User: The target is the Cu and Ag efflux protein CusF from Roseobacteraceae.

Target sequence: MKHFVFAAALALAAAPALADGHFADGTITKIDPQWNKLTIDHGPLANLDMPAMRMVFEVSESVAIDDLAEGDRISFAADRVNGKLTVVEMAR

Starting minibinder: SIIEIIRKLARVVEKAIDAEEGNKPLEAIGDEMVELYDEIKENKPELNDVYDDFMNVFSMVASGNVEKAKEELQELKEKYLDNQ

Modelled complex:
């Protein structure tokens, strides 16, 4: 019966992260402070029904980008602000 | 030229619409949008607002909102390409 117990443990290890529907993981590939934009190679954006891809985002005034570097791995939330795809929250 | 860049933006959004309707991945088309952003920033920075308009429509396609994206794309084509 070891296989039954082992399979159950694997199912628990795959437990969903559905509670984090507003946050996604990404890698910053370009930072354009003059234009207030970030280019991010990101995982799925569940709150926007977007698949993983590389996209250019606006940055909300509440999000500091002065200390970011290309290649940084981030966790972030995106939303539409005045019709523009915008990073509204960021964690590193 | 300015008009050629705007036509490229419209074509990339059209390609994205076709791909989404065909249930095909958008990843490479998203890369095309980033490449146009880079071209605009380097060569025609005065088109930043134009890029934003087309990028907003592309993001509608990426969210599966294809019918709205088609309407918005037609409006953008009229706004930016009717003066030719």
């Amino acid at each position: 019966m070891k296989h039954f117990v082992f399979a159950a443990a694997l199912a628990l290890a795959a437990a969903p992260a559905l509670a984090d529907g507003h946050f996604a993981d990404g890698t910053i590939t370009k930072i354009d402070p003059q234009w207030n934009k970030l280019t991010i190679d990101h995982g799925p954006l569940a709150n926007l029904d977007m698949p993983a891809m590389r996209m250019v985002f606006e940055v909300s005034e509440s999000v500091a980008i002065d200390d970011l570097a290309e290649g940084d791995r981030i966790s972030f939330a995106a939303d539409r602000v005045n019709g523009k795809l915008t990073v509204v929250e960021m964690a590193r | 030229s300015i008009i050629e860049i705007i036509r490229k933006l419209a074509r990339v959004v059209e390609k994205a619409i076709d791909a989404e309707e065909g249930n095909k991945p958008l990843e490479a088309i998203g890369d095309e949008m980033v490449e146009l952003y880079d071209e605009i920033k380097e060569n025609k920075p005065e088109l930043n607002d134009v890029y934003d308009d087309f990028m907003n429509v592309f993001s509608m396609v990426a969210s599966g909102n294809v019918e709205k994206a088609k309407e918005e794309l037609q409006e953008l084509k009229e706004k930016y390409l009717d003066n030719q």

Model: Every structure here is computed, and the effect of each mutation is inferred from the predicted interface rather than measured.

User: What does V34W do to the binder?

Model: V34, in helix 2, packs against target T39, R54 and M55. The mutant comes out far behind in the prediction, so the starting design remains the parent. Tryptophan still touches T39 and R54 but loses M55, suggesting that its ring is too bulky for this spot.

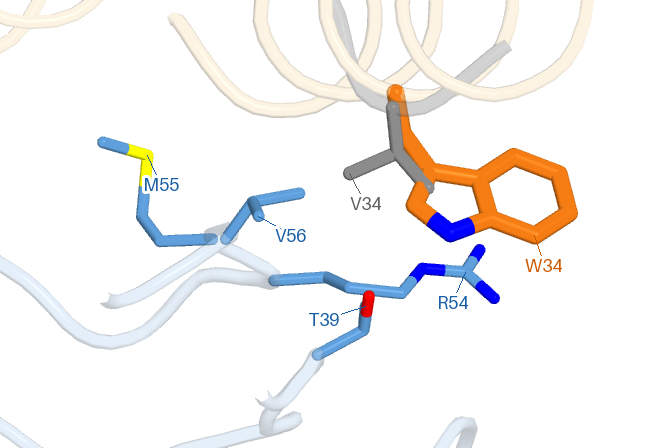
V34W beside target T39, R54, M55 and V56, with the old side chain gray, the new one orange and target residues blue. Throughout, dashed lines are the polar contacts of just the one model drawn; only those that persist from model to model count as bonds in the text.

User: How about G30A+Y37H+S59D?

Model: G30 grazes target R54. Y37 hydrogen-bonds to target D32 and lies against D32, W35, K37 and V56, while S59 hydrogen-bonds to target R80. The combination is predicted to destabilize the complex greatly. The binder has no reliable placement, so its contacts cannot tell us which mutation is responsible.

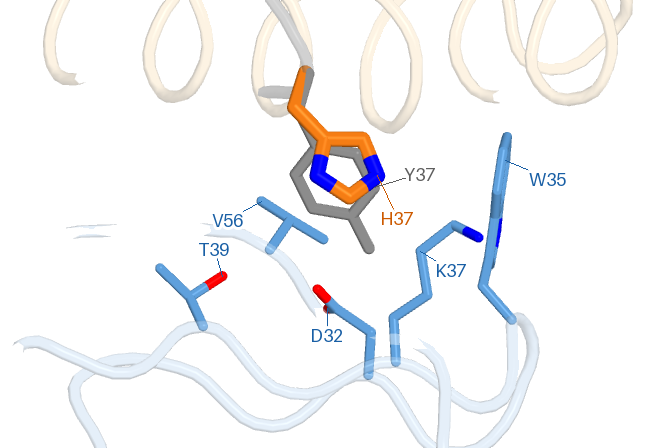
Y37H laid onto the parent's pose, near target D32, W35, K37 and V56.

User: And A62Y?

Model: A62, in helix 3, rests on target M50 and M53. Tyrosine comes out behind in the prediction. It adds a contact with target P51, but binder F58 loses M53, and binder S63 loses its hydrogen bond to the target L48 backbone. The larger ring probably disturbs its neighbors' fit.

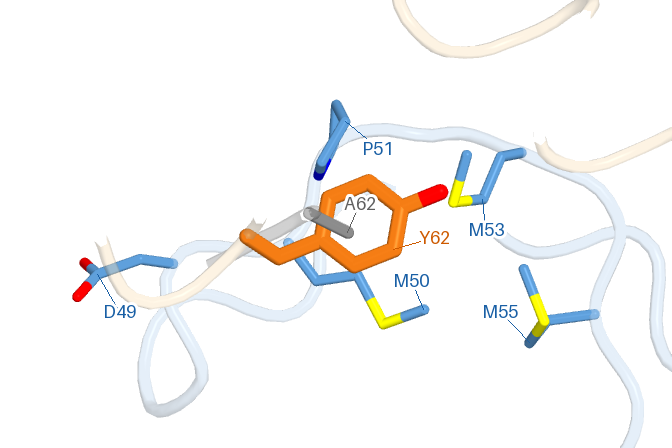
A62Y with target M50, P51 and M53.

User: What happens with D38N+D52Y+N56V?

Model: D38 forms a salt bridge with target K30, and D52 with target K37 and K84, despite sitting near the target's acidic E58. N56 touches target K84 and hydrogen-bonds to the G83 backbone. This variant falls behind the parent in the prediction. N38 and Y52 still touch those lysines, and V56 meets G83, but the salt bridges are gone. Lost charge pairing is a plausible cause, though no mutation is isolated.

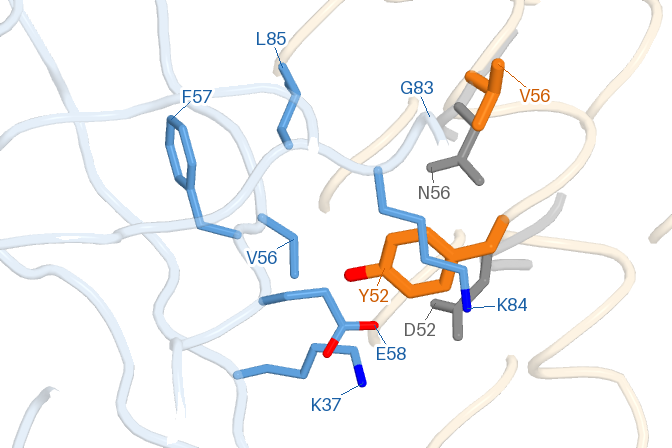
D52Y and N56V near target K37, E58, G83 and K84.

User: What about L26E+Y37F+D38E?

Model: L26 leans on target M53, Y37 hydrogen-bonds to target D32, and D38 pairs with target K30. The prediction puts this variant far behind, with no dependable binding arrangement. Placing a charge beside methionine, removing the tyrosine hydroxyl or lengthening the acid could each contribute.

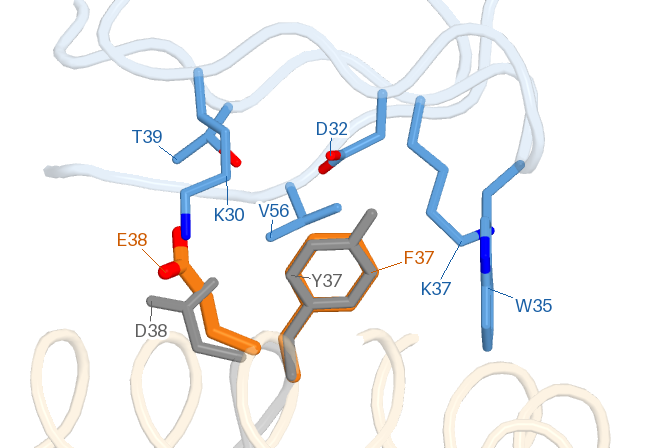
Y37F and D38E overlaid on the parent's pose, near target K30, D32, W35 and K37.

User: What does F58D do?

Model: F58, in helix 3, packs against target M53 and M55. Aspartate is predicted to destabilize the complex severely. It only brushes target M55, and a short, charged side chain is probably a poor partner for two greasy methionines.

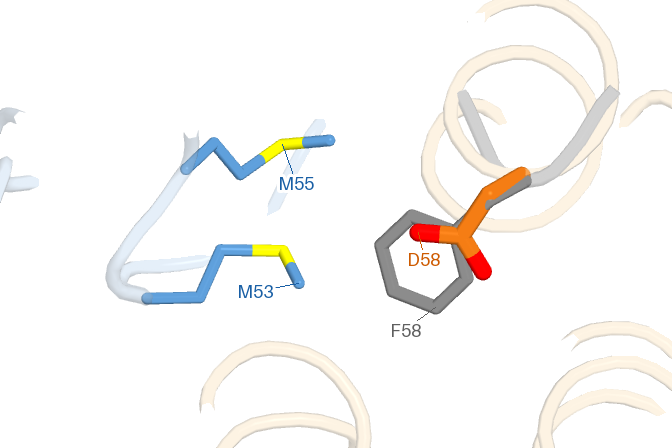
F58D facing target M53 and M55.

User: And D31Q+D38Q+S63T?

Model: D31 and D38 form salt bridges with target R54 and K30, respectively. S63 hydrogen-bonds to target R80 and the L48 backbone. Together the mutations come out far behind in the prediction, and the binder's position becomes uncertain. Neutralizing both acids may weaken attraction to this basic face, but threonine's added methyl could also matter.

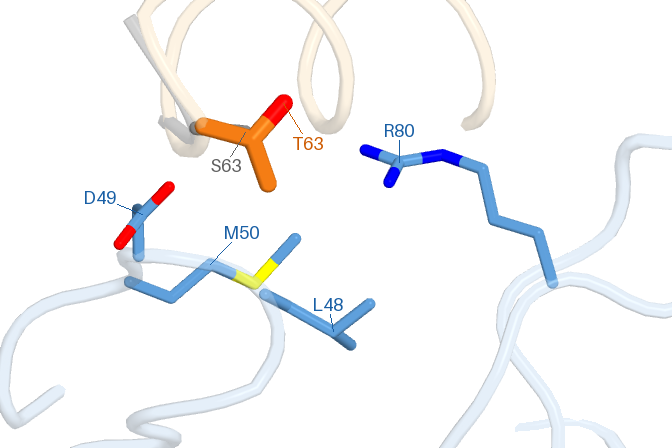
S63T superimposed on the parent's pose, near target L48, M50 and R80.

User: How does F58N compare with the parent?

Model: It replaces the same ring that covers target M53 and M55. Asparagine comes out behind in the prediction, though less drastically than aspartate, and likewise makes only glancing contact with target M55. Lost hydrophobic packing would explain both results, with charge perhaps adding a further penalty.

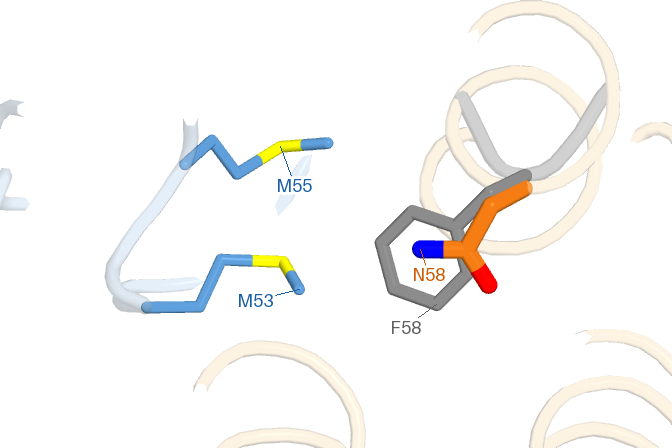
F58N beside target M53 and M55.

User: What about M55N+S59H+S63P?

Model: Binder M55 touches the target's own M55, S59 and S63 both hydrogen-bond to target R80, and S63 also bonds to the target L48 backbone. The set is predicted to destabilize the complex. N55 gains a hydrogen bond to the target V56 backbone, and H59 keeps R80 while reaching target M50 and L85. P63, however, has no lasting contact, and binder A62 loses M50. Proline, which lacks a hydroxyl and disrupts helices, is a reasonable but unproven suspect.

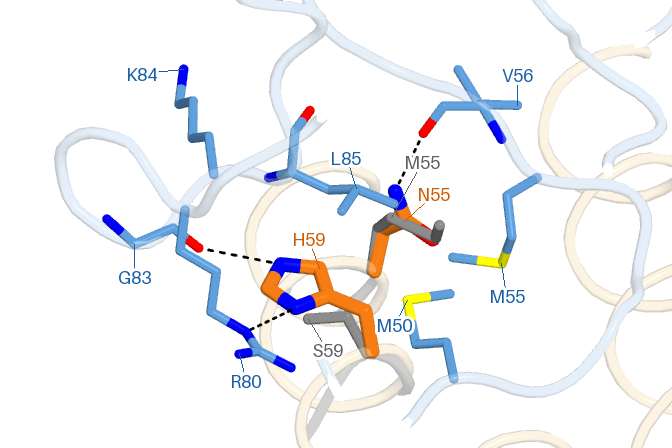
S59H and M55N among target M50, M55, V56, R80 and L85.

User: What does K41T do?

Model: K41, in helix 2, touches target W35 and forms a salt bridge with target D32, but lies near the positively charged target K30. Threonine comes out ahead in the prediction, and this variant becomes the parent. T41 keeps W35 and gives up the salt bridge, so relief from repulsion by K30 probably outweighs that loss.

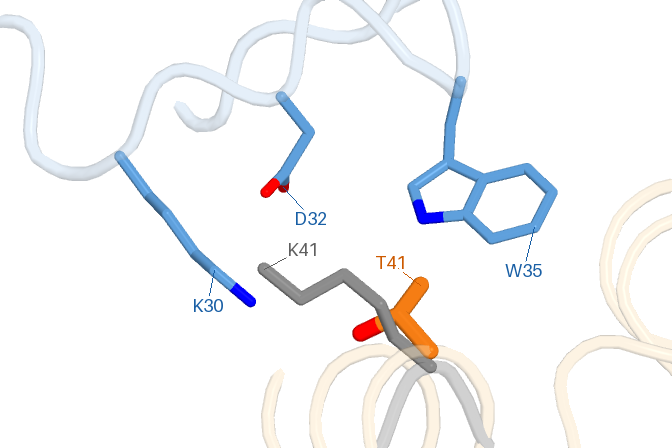
K41T with target K30, D32 and W35.

User: And N56S on that parent?

Model: N56 now rests against target K84. Serine leaves the prediction essentially unchanged and is not carried forward. It hydrogen-bonds to the target G83 backbone instead, apparently an even trade.

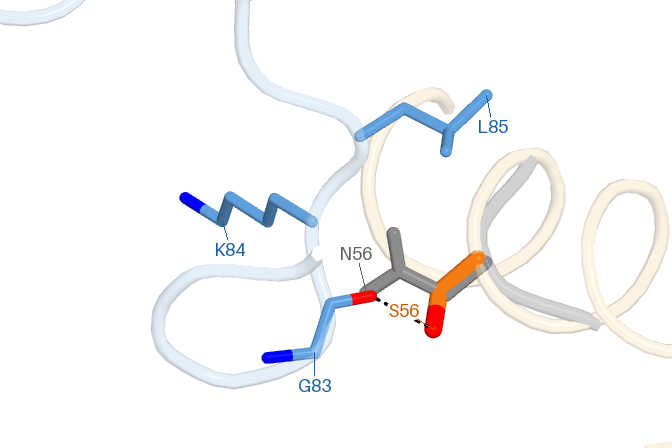
N56S near target G83, K84 and L85.

User: What about L26V+Y37M+S59L?

Model: L26 contacts target M53, and Y37 hydrogen-bonds to target D32 while touching K37 and V56. S59 touches target L85 and makes a backbone hydrogen bond with R80. A large destabilization is predicted. V26 scarcely reaches M53, M37 loses D32, and L59 packs against M50, R80 and L85 without that hydrogen bond. The added hydrophobic contact seems not to repay these losses.

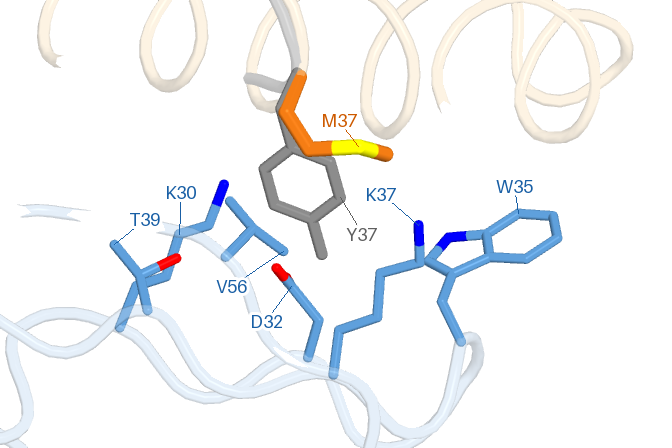
Y37M beside target D32, W35, K37 and V56.

User: How does D31Q+Y37F+N56E fare?

Model: D31 pairs with target R54, Y37 hydrogen-bonds to target D32, and N56 touches target K84. The variant lands far behind in the prediction. Q31 hardly meets R54, E56 shifts to target G83, and F37 retains the ring's packing without the hydrogen bond. Losing the R54 and D32 interactions may explain it, but their shares cannot be separated.

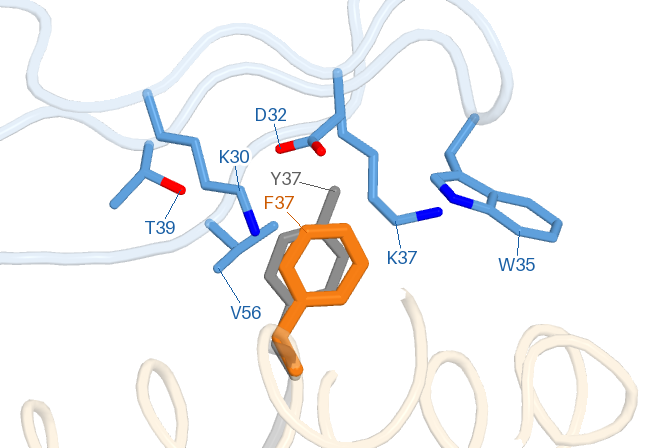
Y37F among target D32, W35, K37 and V56.

User: And N48E+M55H+N56V?

Model: These helix 3 residues touch target W35, M55 and K84, respectively. The trio is predicted to stabilize the complex and becomes the parent. E48 keeps W35 and adds a salt bridge to target K37. H55 packs against target V56 and hydrogen-bonds to its backbone, while binder V56 contacts target G83 and K84. Binder Y37 and I40 also pick up W35, although some contacts with the target's methionines disappear. No single mutation can take the credit, and N56V also appears in a combination that falls behind.

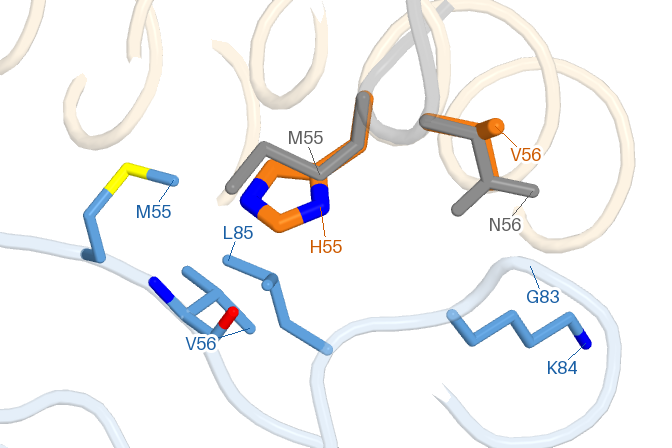
N56V and M55H near target M55, V56, G83 and K84.

User: What does S59E do?

Model: S59 hydrogen-bonds to target R80 and touches L85. Glutamate comes out behind in the prediction, so the parent keeps serine. E59 reaches target M50 and bonds to the L85 backbone, but loses R80 rather than forming a salt bridge. Binder V56 also loses G83 and K84, and S63 its bond to L48. The longer side chain probably fits poorly, despite its complementary charge.

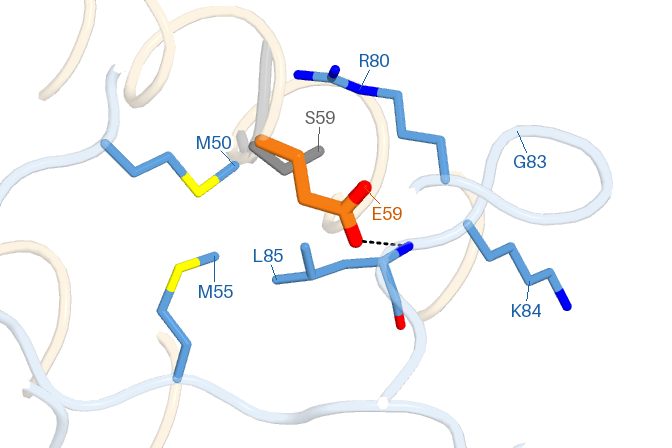
S59E with target M50, R80 and L85.

User: And E48K?

Model: E48 lies against target W35 and pairs with target K37. Reversing the charge leaves the prediction about level, and the parent stays. K48 keeps W35 while placing a like charge near K37. That suggests the salt bridge contributes little, and that either side chain can pack against the tryptophan.

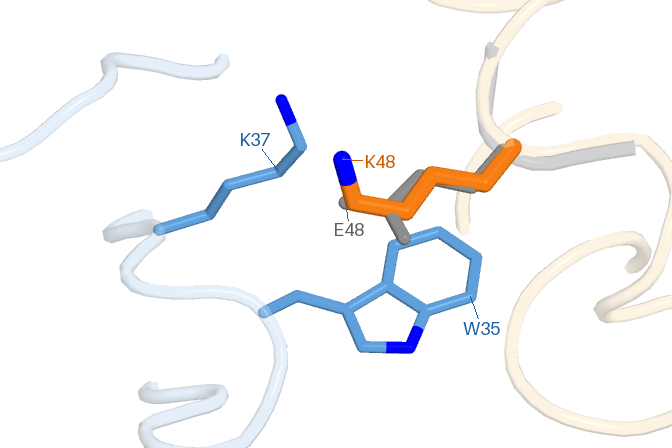
E48K beside target W35 and K37.

User: Which design is best overall?

Model: The one carrying K41T+N48E+M55H+N56V comes out far ahead of the start in the prediction, with a confidently modelled interface.

Final sequence: SIIEIIRKLARVVEKAIDAEEGNKPLEAIGDEMVELYDEITENKPELEDVYDDFHVVFSMVASGNVEKAKEELQELKEKYLDNQ

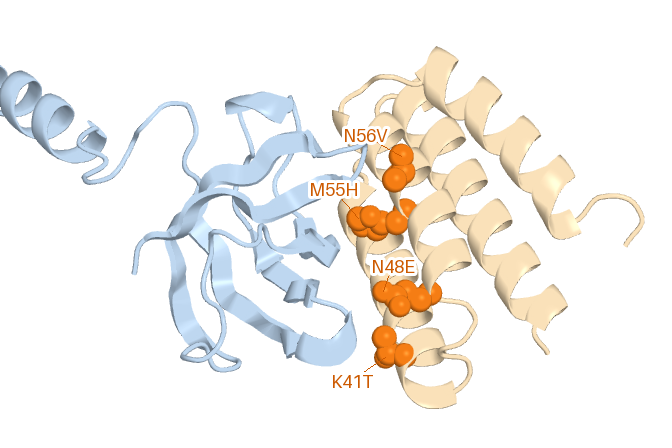
The final complex, with the target pale blue, the binder pale orange and side chains that differ from the start as orange spheres.

User: What does this target want from a binder?

Model: The predictions favor an interface carried by helices 2 and 3. Single mutations give the clearest guidance: a large hydrophobic F58 over target M53 and M55, compact V34 and A62, a small S59 hydrogen-bonding to target R80, and threonine over lysine at binder position 41, near target K30.

Combined mutations more tentatively support Y37 with its hydroxyl toward target D32, S63 bonding to target L48 and R80, and acids at binder positions 31, 38 and 52 facing target R54, K30, K37 and K84. H55 and V56 belong to a favorable combination, though positions 48 and 56 each tolerate alternatives.

The predictions argue against bulky rings at binder positions 34 and 62, small polar or charged residues at 58, and glutamate at 59.